An arginine juts from a loop of the glutamine amidotransferase domain-containing protein of Agromyces sp. Root81. Its tip is positively charged, but its long stem can lie against an aromatic ring. A second arginine sits just along the loop, and a 115-residue nanobody is modelled against this stretch. All the structures and binding effects described here come from computer prediction, with no laboratory measurement behind them.

The target: MRRVVIVQHEDNAGIGRFAAPLEELGVTVTTVGPGIGVDVPEALGDVEGLIVLGGSPGPNDDGTAPWLPRVRGLIQEALDRELPYLGICLGGQLLAVVAGGTVEPVRIRPEIGLSEIETTAAGASDPLVGELPKQTRSMQWHFEEVTLLPPGSVSLMSSGSCPNQAFRVGSKAWGVQFHPEADATTAKSWATGDDAQLTRIGMTAEAVTAPFGLADPELDETWIPLLKRWVAFL

The starting nanobody: QVQLQESGGGLVQPGGSLRLSCAASGSTVSDMFIGWYRQPPGKQREWVATIQPGGETFYADSVKGRFAISRDNAKNTVYLQMNDLKPEDTAVYYCNAWAGDDRSWGQGTQVTVSS

The predicted pose of the binder on its target:
Amino acid sequence: MRRVVIVQHEDNAGIGRFAAPLEELGVTVTTVGPGIGVDVPEALGDVEGLIVLGGSPGPNDDGTAPWLPRVRGLIQEALDRELPYLGICLGGQLLAVVAGGTVEPVRIRPEIGLSEIETTAAGASDPLVGELPKQTRSMQWHFEEVTLLPPGSVSLMSSGSCPNQAFRVGSKAWGVQFHPEADATTAKSWATGDDAQLTRIGMTAEAVTAPFGLADPELDETWIPLLKRWVAFL
Amino acid sequence: QVQLQESGGGLVQPGGSLRLSCAASGSTVSDMFIGWYRQPPGKQREWVATIQPGGETFYADSVKGRFAISRDNAKNTVYLQMNDLKPEDTAVYYCNAWAGDDRSWGQGTQVTVSS
């Protein structure tokens, strides 16, 4: 029996393209978090894996996002029990913070929209990301980044603007800065919600979402297999 | 079509100072994410510092406290003030700019720190 808890922080930041594959593989999903109006539990319970999704808070914004201490507690439990973990954007940043890394505002530039990422030498032999091409594309939507990886972690992917696009803690806990789950509908929703922030950095909703609208088949082909590889750890 | 031209490199003794300039054309420096990178002999190019459109600045740990990035919007130029130079700062220094998703590089300027 493969049971997974998914933490969803916001209503427009769900599991996206991963929903159908999880159902097809027979994974029993329990979604928690303010994104669906369900309290984050204090403990994972009898489950085999944890996914934590993205959201607009930073990983230490407990004042405006009071559920985050509980999410960090669940991540610590997953690490202690050696459960498979996948953290996406905020979820990857939360993994870094829990395991002793540092998250800060982006140093070079924000990455917004469809852009290129590449696998590091260590990433080429990683069981989750090693099957990916050397270079591939993913949705990016982040204003913060992991600037110091947790001690003992392995850097797996990078981009020209963000050295730590993917990393692994231990053998089963992965964090990614990009959004393999996000589709064109998600991009439009985020562009609408972030219009003021995009304008401040010289971007428009139209420019950042336009390339993504034709990319869903490519992104499905790349990222659905990554989810299936993660499910194999359950 | 952003074009970048670096200047100000040269030979300097350890502990000395240099100021690099990056003159931009094709776009306004206050609208771009502009940074300095360097390539030490026999090594890969590495990030040094960035100034963002809002004026915030960021530095690699190896240069914090010794280097300062700034810009002059009227001259459309970005500067890197390098103080307390060390032999390990020897490299070709490149200016780099992001205008949206377009990345542009300058041709580089040599900095040599040697006694």

Numbering runs sequentially along each chain, without an antibody scheme. The first arginine, target R107, lies against binder W47 and F58, with the like-charged binder K64 nearby. The second, target R109, meets binder F33, W98 and D101. Between them, target I108 rests on binder W47 and T50. Each candidate is built on the best design so far, called the template, and compared with it.

The first candidate is Q52→S in CDR2, where the glutamine hydrogen-bonds to the backbone of target V106 and R107. It is predicted to impair binding severely. No reliable bound arrangement emerges. Serine can form hydrogen bonds too, but it is probably too short to reach that backbone.

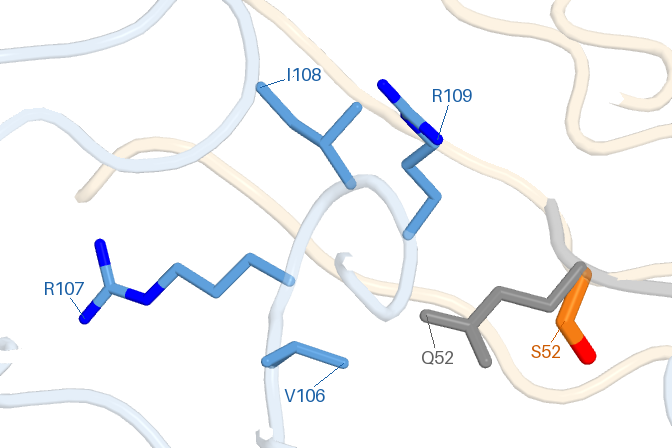
Q52→S laid onto the template's pose near target V106 and R107, with the old side chain gray, the new one orange and the target's residues blue. Throughout, dashed lines are the polar contacts of just the one model drawn; only those that persist from model to model count as bonds in the text.

Q52→H and F58→I come together in CDR2, replacing that glutamine and the ring that rests on target R107. The pair is predicted to impair binding, and the nanobody's placement is uncertain. Isoleucine offers the arginine no flat face, which may matter, though the two substitutions cannot be judged separately here.

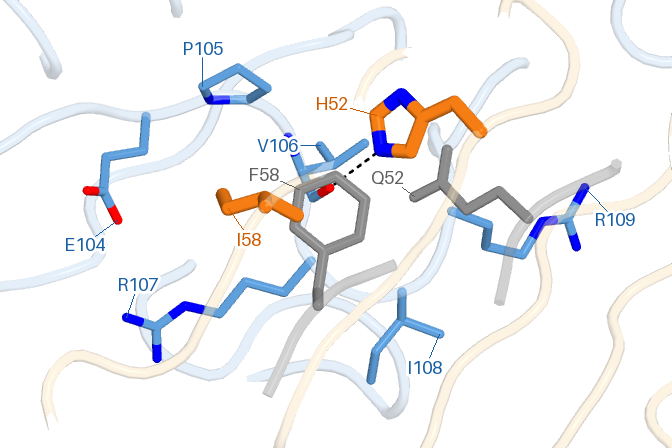
Q52→H and F58→I beside target V106, R107 and I108.

In CDR1, F33 nestles against target R109, P110 and I201, and F33→Y gives its ring a hydroxyl. Predicted binding suffers badly, leaving no trustworthy pose. The spot may have little room for an extra atom, especially a polar one.

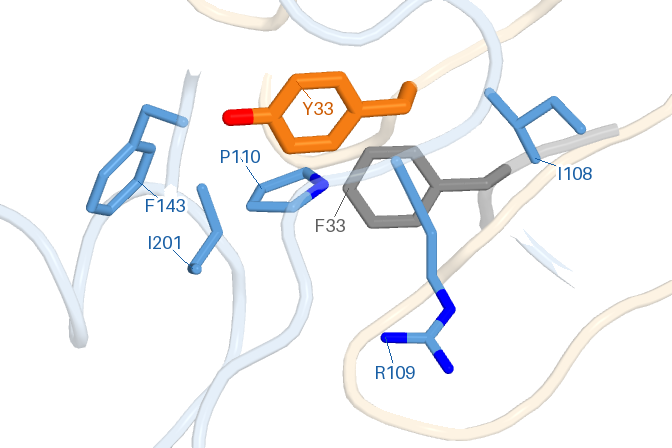
F33→Y among target R109, P110 and I201.

R103→L replaces a CDR3 arginine that only grazes target G160. This is predicted to improve binding, and the candidate becomes the template. The leucine makes no lasting contact with the target, but binder G100 gains a backbone-to-backbone hydrogen bond with target I201, while binder D101 loses its salt bridge to target R109. The benefit seems indirect, perhaps from a resettled CDR3 or from less positive charge facing an arginine-bearing site.

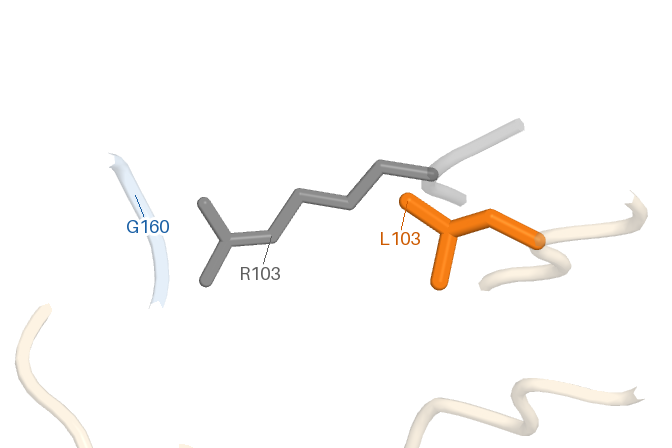
R103→L near target G160.

F33→I puts a branched aliphatic side chain where the ring meets target R109, P110 and I201. A steep loss of binding is predicted, and the complex has no dependable pose. Isoleucine is hydrophobic too, so the position probably needs the ring's breadth and flatness as well.

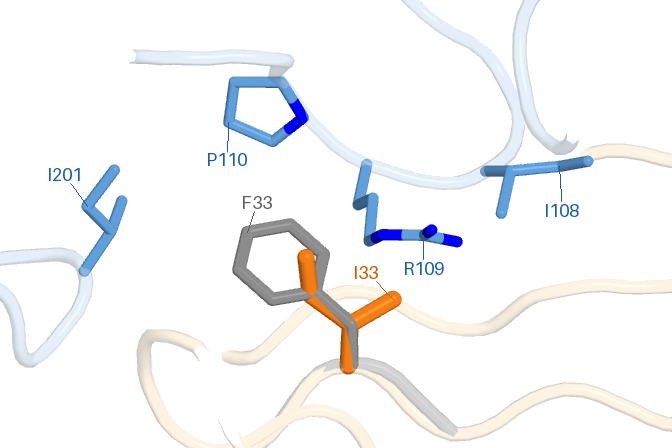
F33→I laid onto the template's pose near target R109, P110 and I201.

G100→D adds an acidic side chain to the CDR3 glycine whose backbone bonds to target I201. The substitution is predicted to impair binding. That hydrogen bond disappears, and the aspartate only brushes target G202, M203, T204 and A207, although binder D101 recovers its salt bridge with target R109. Glycine may allow a close approach or a backbone bend that aspartate makes difficult.

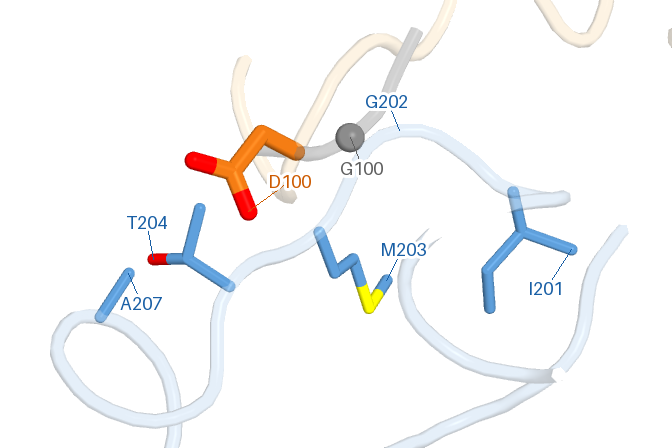
G100→D beside target I201, G202, M203, T204 and A207.

F33→E places a negative charge at the position that touches target R109, P110 and I201. It is predicted to impair binding heavily, and no convincing complex forms. Glutamate could in principle pair with the arginine, but it is likely a poor cover for the nonpolar proline and isoleucine.

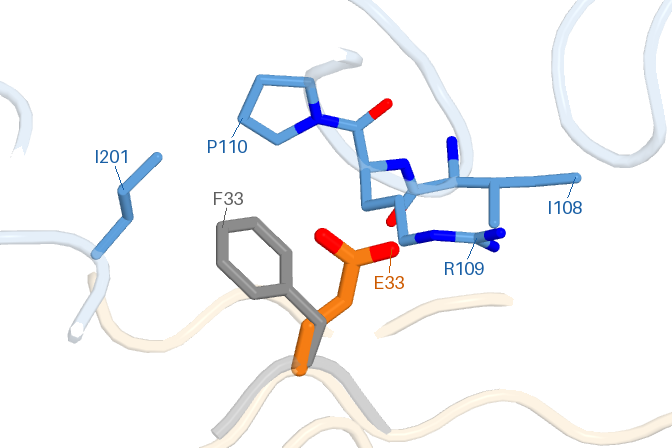
F33→E laid onto the template's pose near target R109, P110 and I201.

The next candidate combines F33→V with F58→Y, changing the ring against target R109, P110 and I201 and the ring against target R107. Predicted binding falls sharply, with no well-defined pose. The small valine is the likelier cause, given the other substitutions at position 33, but this pair does not isolate it.

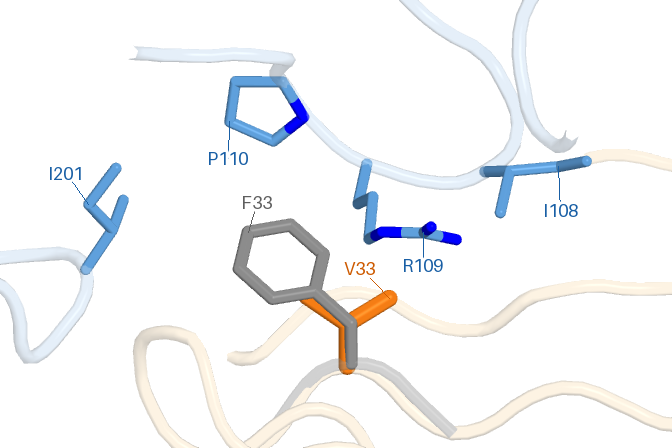
F33→V laid onto the template's pose near target R109, P110 and I201.

F58→T exchanges the ring lying on target R107 for a small polar side chain. The prediction is that this impairs binding. Threonine still touches R107 and even hydrogen-bonds to its backbone, but binder Q52 loses its own bond there. One polar contact seems simply to replace another, while the broad aromatic surface is given up.

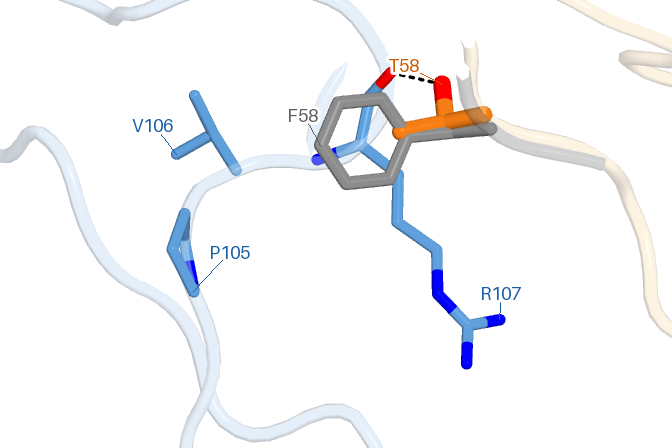
F58→T beside target P105, V106 and R107.

Q52→H and F58→Y are now paired, at the positions that hold the backbone of target V106 and R107 and the side chain of R107. Together they are predicted to improve binding, and both enter the template. Histidine keeps the backbone hydrogen bonds and also leans on V106, while tyrosine stays against R107. Binder D101 regains its salt bridge to target R109 and touches target M203.

Neither substitution can claim the gain alone. Each appeared earlier with a different partner, on a different template, in a candidate predicted to bind less well. This pairing may work because it preserves both a hydrogen-bond donor with enough reach and an aromatic face.

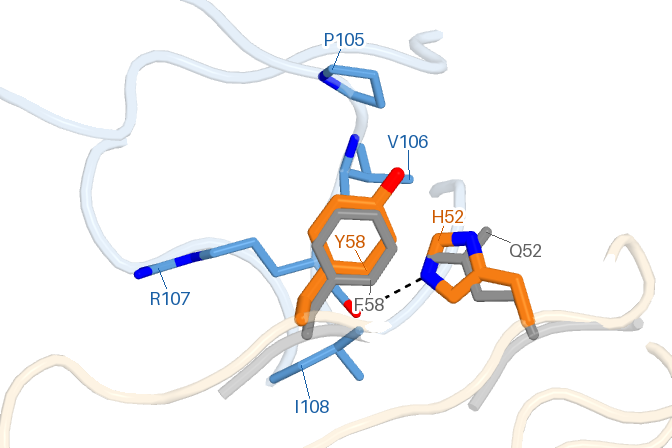
Q52→H and F58→Y along target P105, V106, R107 and I108.

D101→L makes a hydrophobic residue of the CDR3 aspartate that pairs with target R109 and touches target M203. This is predicted to improve binding, so the leucine is carried forward. The salt bridge is gone, and leucine settles against target M203 and the helix residues A207 and V208. Covering this nonpolar patch is probably worth more than a charge pair that came and went between candidates and must compete with water.

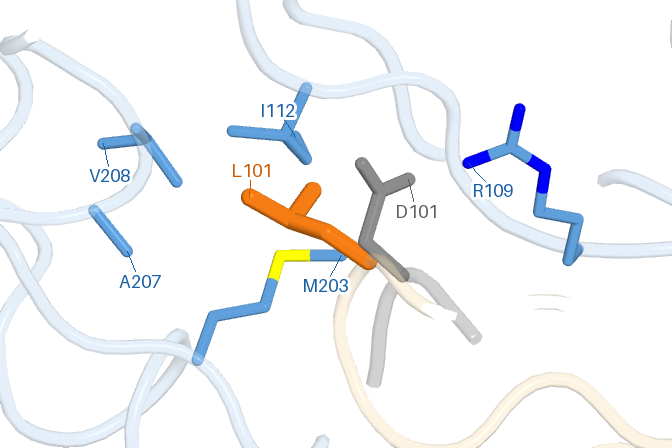
D101→L among target R109, M203, A207 and V208.

A99→L enlarges a CDR3 residue that has no persistent contact with the target. Predicted binding is essentially unchanged, and the template keeps its alanine. The leucine finds no steady partner either, so its extra surface presumably goes unused.

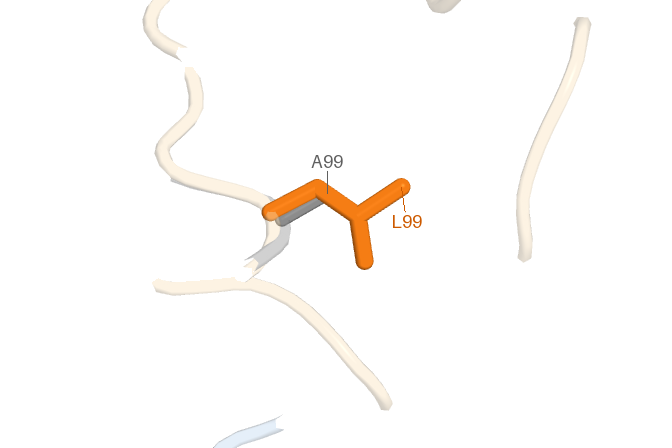
A99→L, with no target residue close enough to be drawn.

S30→Q changes a CDR1 serine with no regular target contact, and L101→I changes the leucine on target M203, A207 and V208. The combination is predicted to impair binding greatly. Glutamine stays clear of the target, and isoleucine leaves the patch, merely skimming target G202. Binder W98 picks up target P110 and M203. Isoleucine branches nearer the backbone than leucine and may fit poorly here, though an effect of S30→Q cannot be excluded.

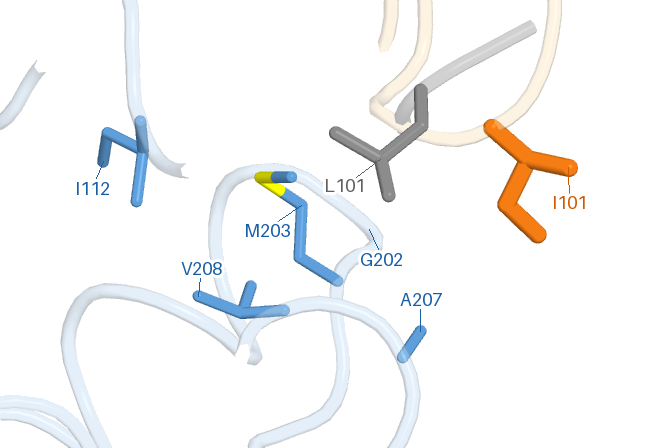
L101→I near target G202, M203, A207 and V208.

Y58→E and W98→Y alter the aromatic residues that lie against target R107 and R109, respectively. The result is a large predicted loss of binding. Each new side chain still touches the same arginine, so the contacts alone do not explain it. Glutamate forms no salt bridge with R107, and both replacements offer less flat surface, but their shares of the loss are unknown.

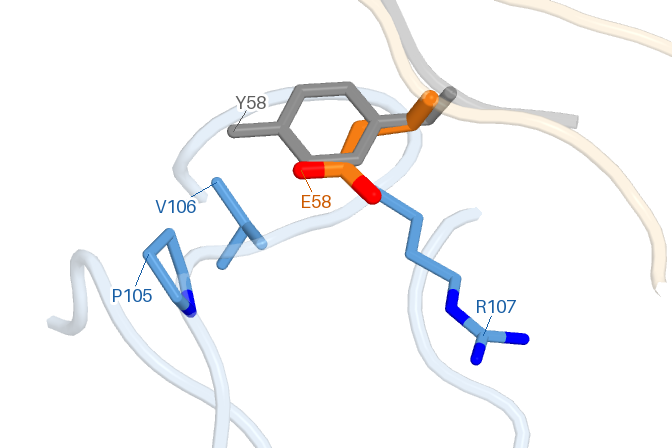
Y58→E beside target P105, V106 and R107.

F33→Y returns on the current template, where the phenylalanine still meets target R109, P110 and I201. It is predicted to impair binding, by a smaller margin than before. Tyrosine keeps R109 and P110 but loses I201, and binder L101 slips off target M203 and V208. Binder W98 gains target P110 and I201, and binder H52 bonds to the backbone of target V106, evidently without making up the difference. The hydroxyl seems to force a rearrangement that reaches into CDR3.

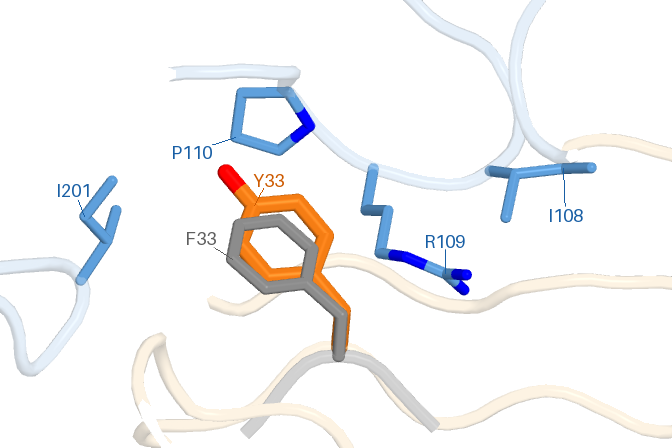
F33→Y among target I108, R109, P110 and I201.

P53→W puts a bulky ring in place of a CDR2 proline that makes no sustained contact with the target. It is predicted to impair binding drastically. Tryptophan does reach target R200 and I201, so added contact is not enough. Proline may hold CDR2 in a shape that suits the neighboring binder H52.

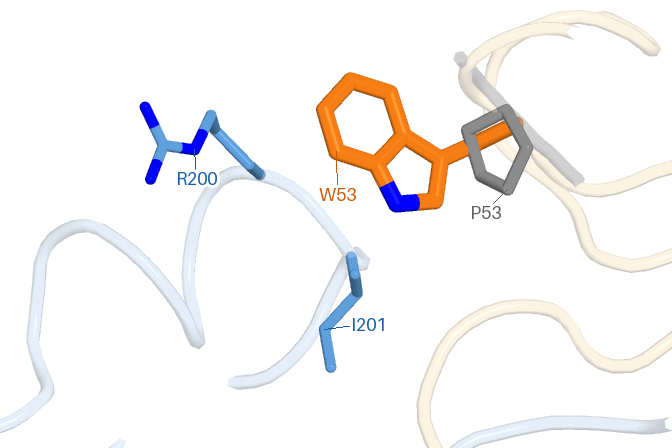
P53→W beside target R200 and I201.

P53→R gives the same noncontacting position a long, charged side chain. This is also predicted to impair binding, though less severely. Arginine hydrogen-bonds to the backbone of target R200 and rests on target I201. With two unlike replacements both adding contacts and both faring worse, the proline's rigidity or compactness is a plausible common explanation.

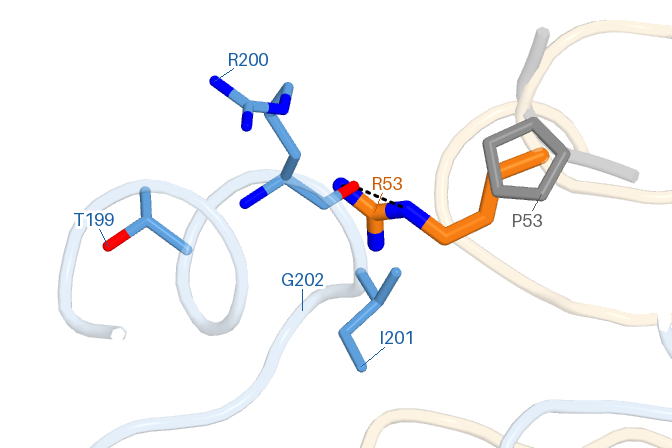
P53→R near target T199, R200, I201 and G202.

The best design overall carries Q52→H, F58→Y, D101→L and R103→L. It is predicted to bind far better than the starting nanobody, and its interface is modelled with confidence.

Its sequence: QVQLQESGGGLVQPGGSLRLSCAASGSTVSDMFIGWYRQPPGKQREWVATIHPGGETYYADSVKGRFAISRDNAKNTVYLQMNDLKPEDTAVYYCNAWAGLDLSWGQGTQVTVSS

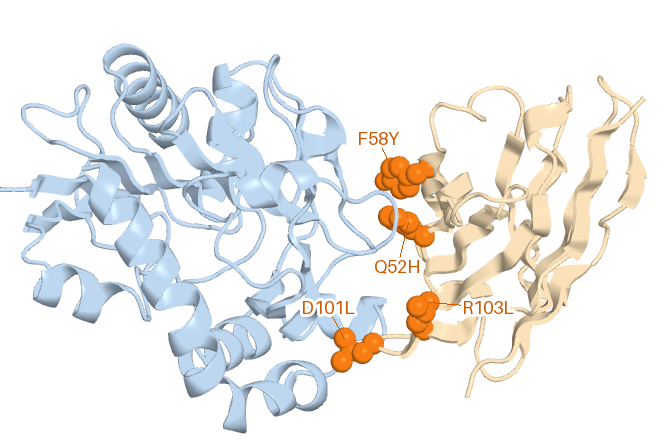
The whole final complex, with the target pale blue, the binder pale orange and the side chains that differ from the start as orange spheres.

For this target, the predictions favor aromatic faces against the loop's arginines. Binder F33, on target R109, P110 and I201, is the clearest requirement, since tyrosine, isoleucine and glutamate each fare worse there. Binder Y58 and W47 lie on target R107, binder W98 lies on target R109, and binder W47 and T50 cover target I108, although those two were never varied. Position 52 appears to need a side chain long enough to hydrogen-bond to the loop's backbone, as histidine and glutamine do. At position 101, the predictions prefer leucine on target M203, A207 and V208 to an aspartate paired with R109.

Around that core, they favor proline at binder position 53, glycine at 100 and leucine over arginine at 103. They argue against shortening the side chain at 52, giving up the ring at 33 or 58, and adding bulk at 53 just to reach more of the target. They also give no support to adding acidic residues merely because the site carries arginines, which seem better served here by rings lying against them.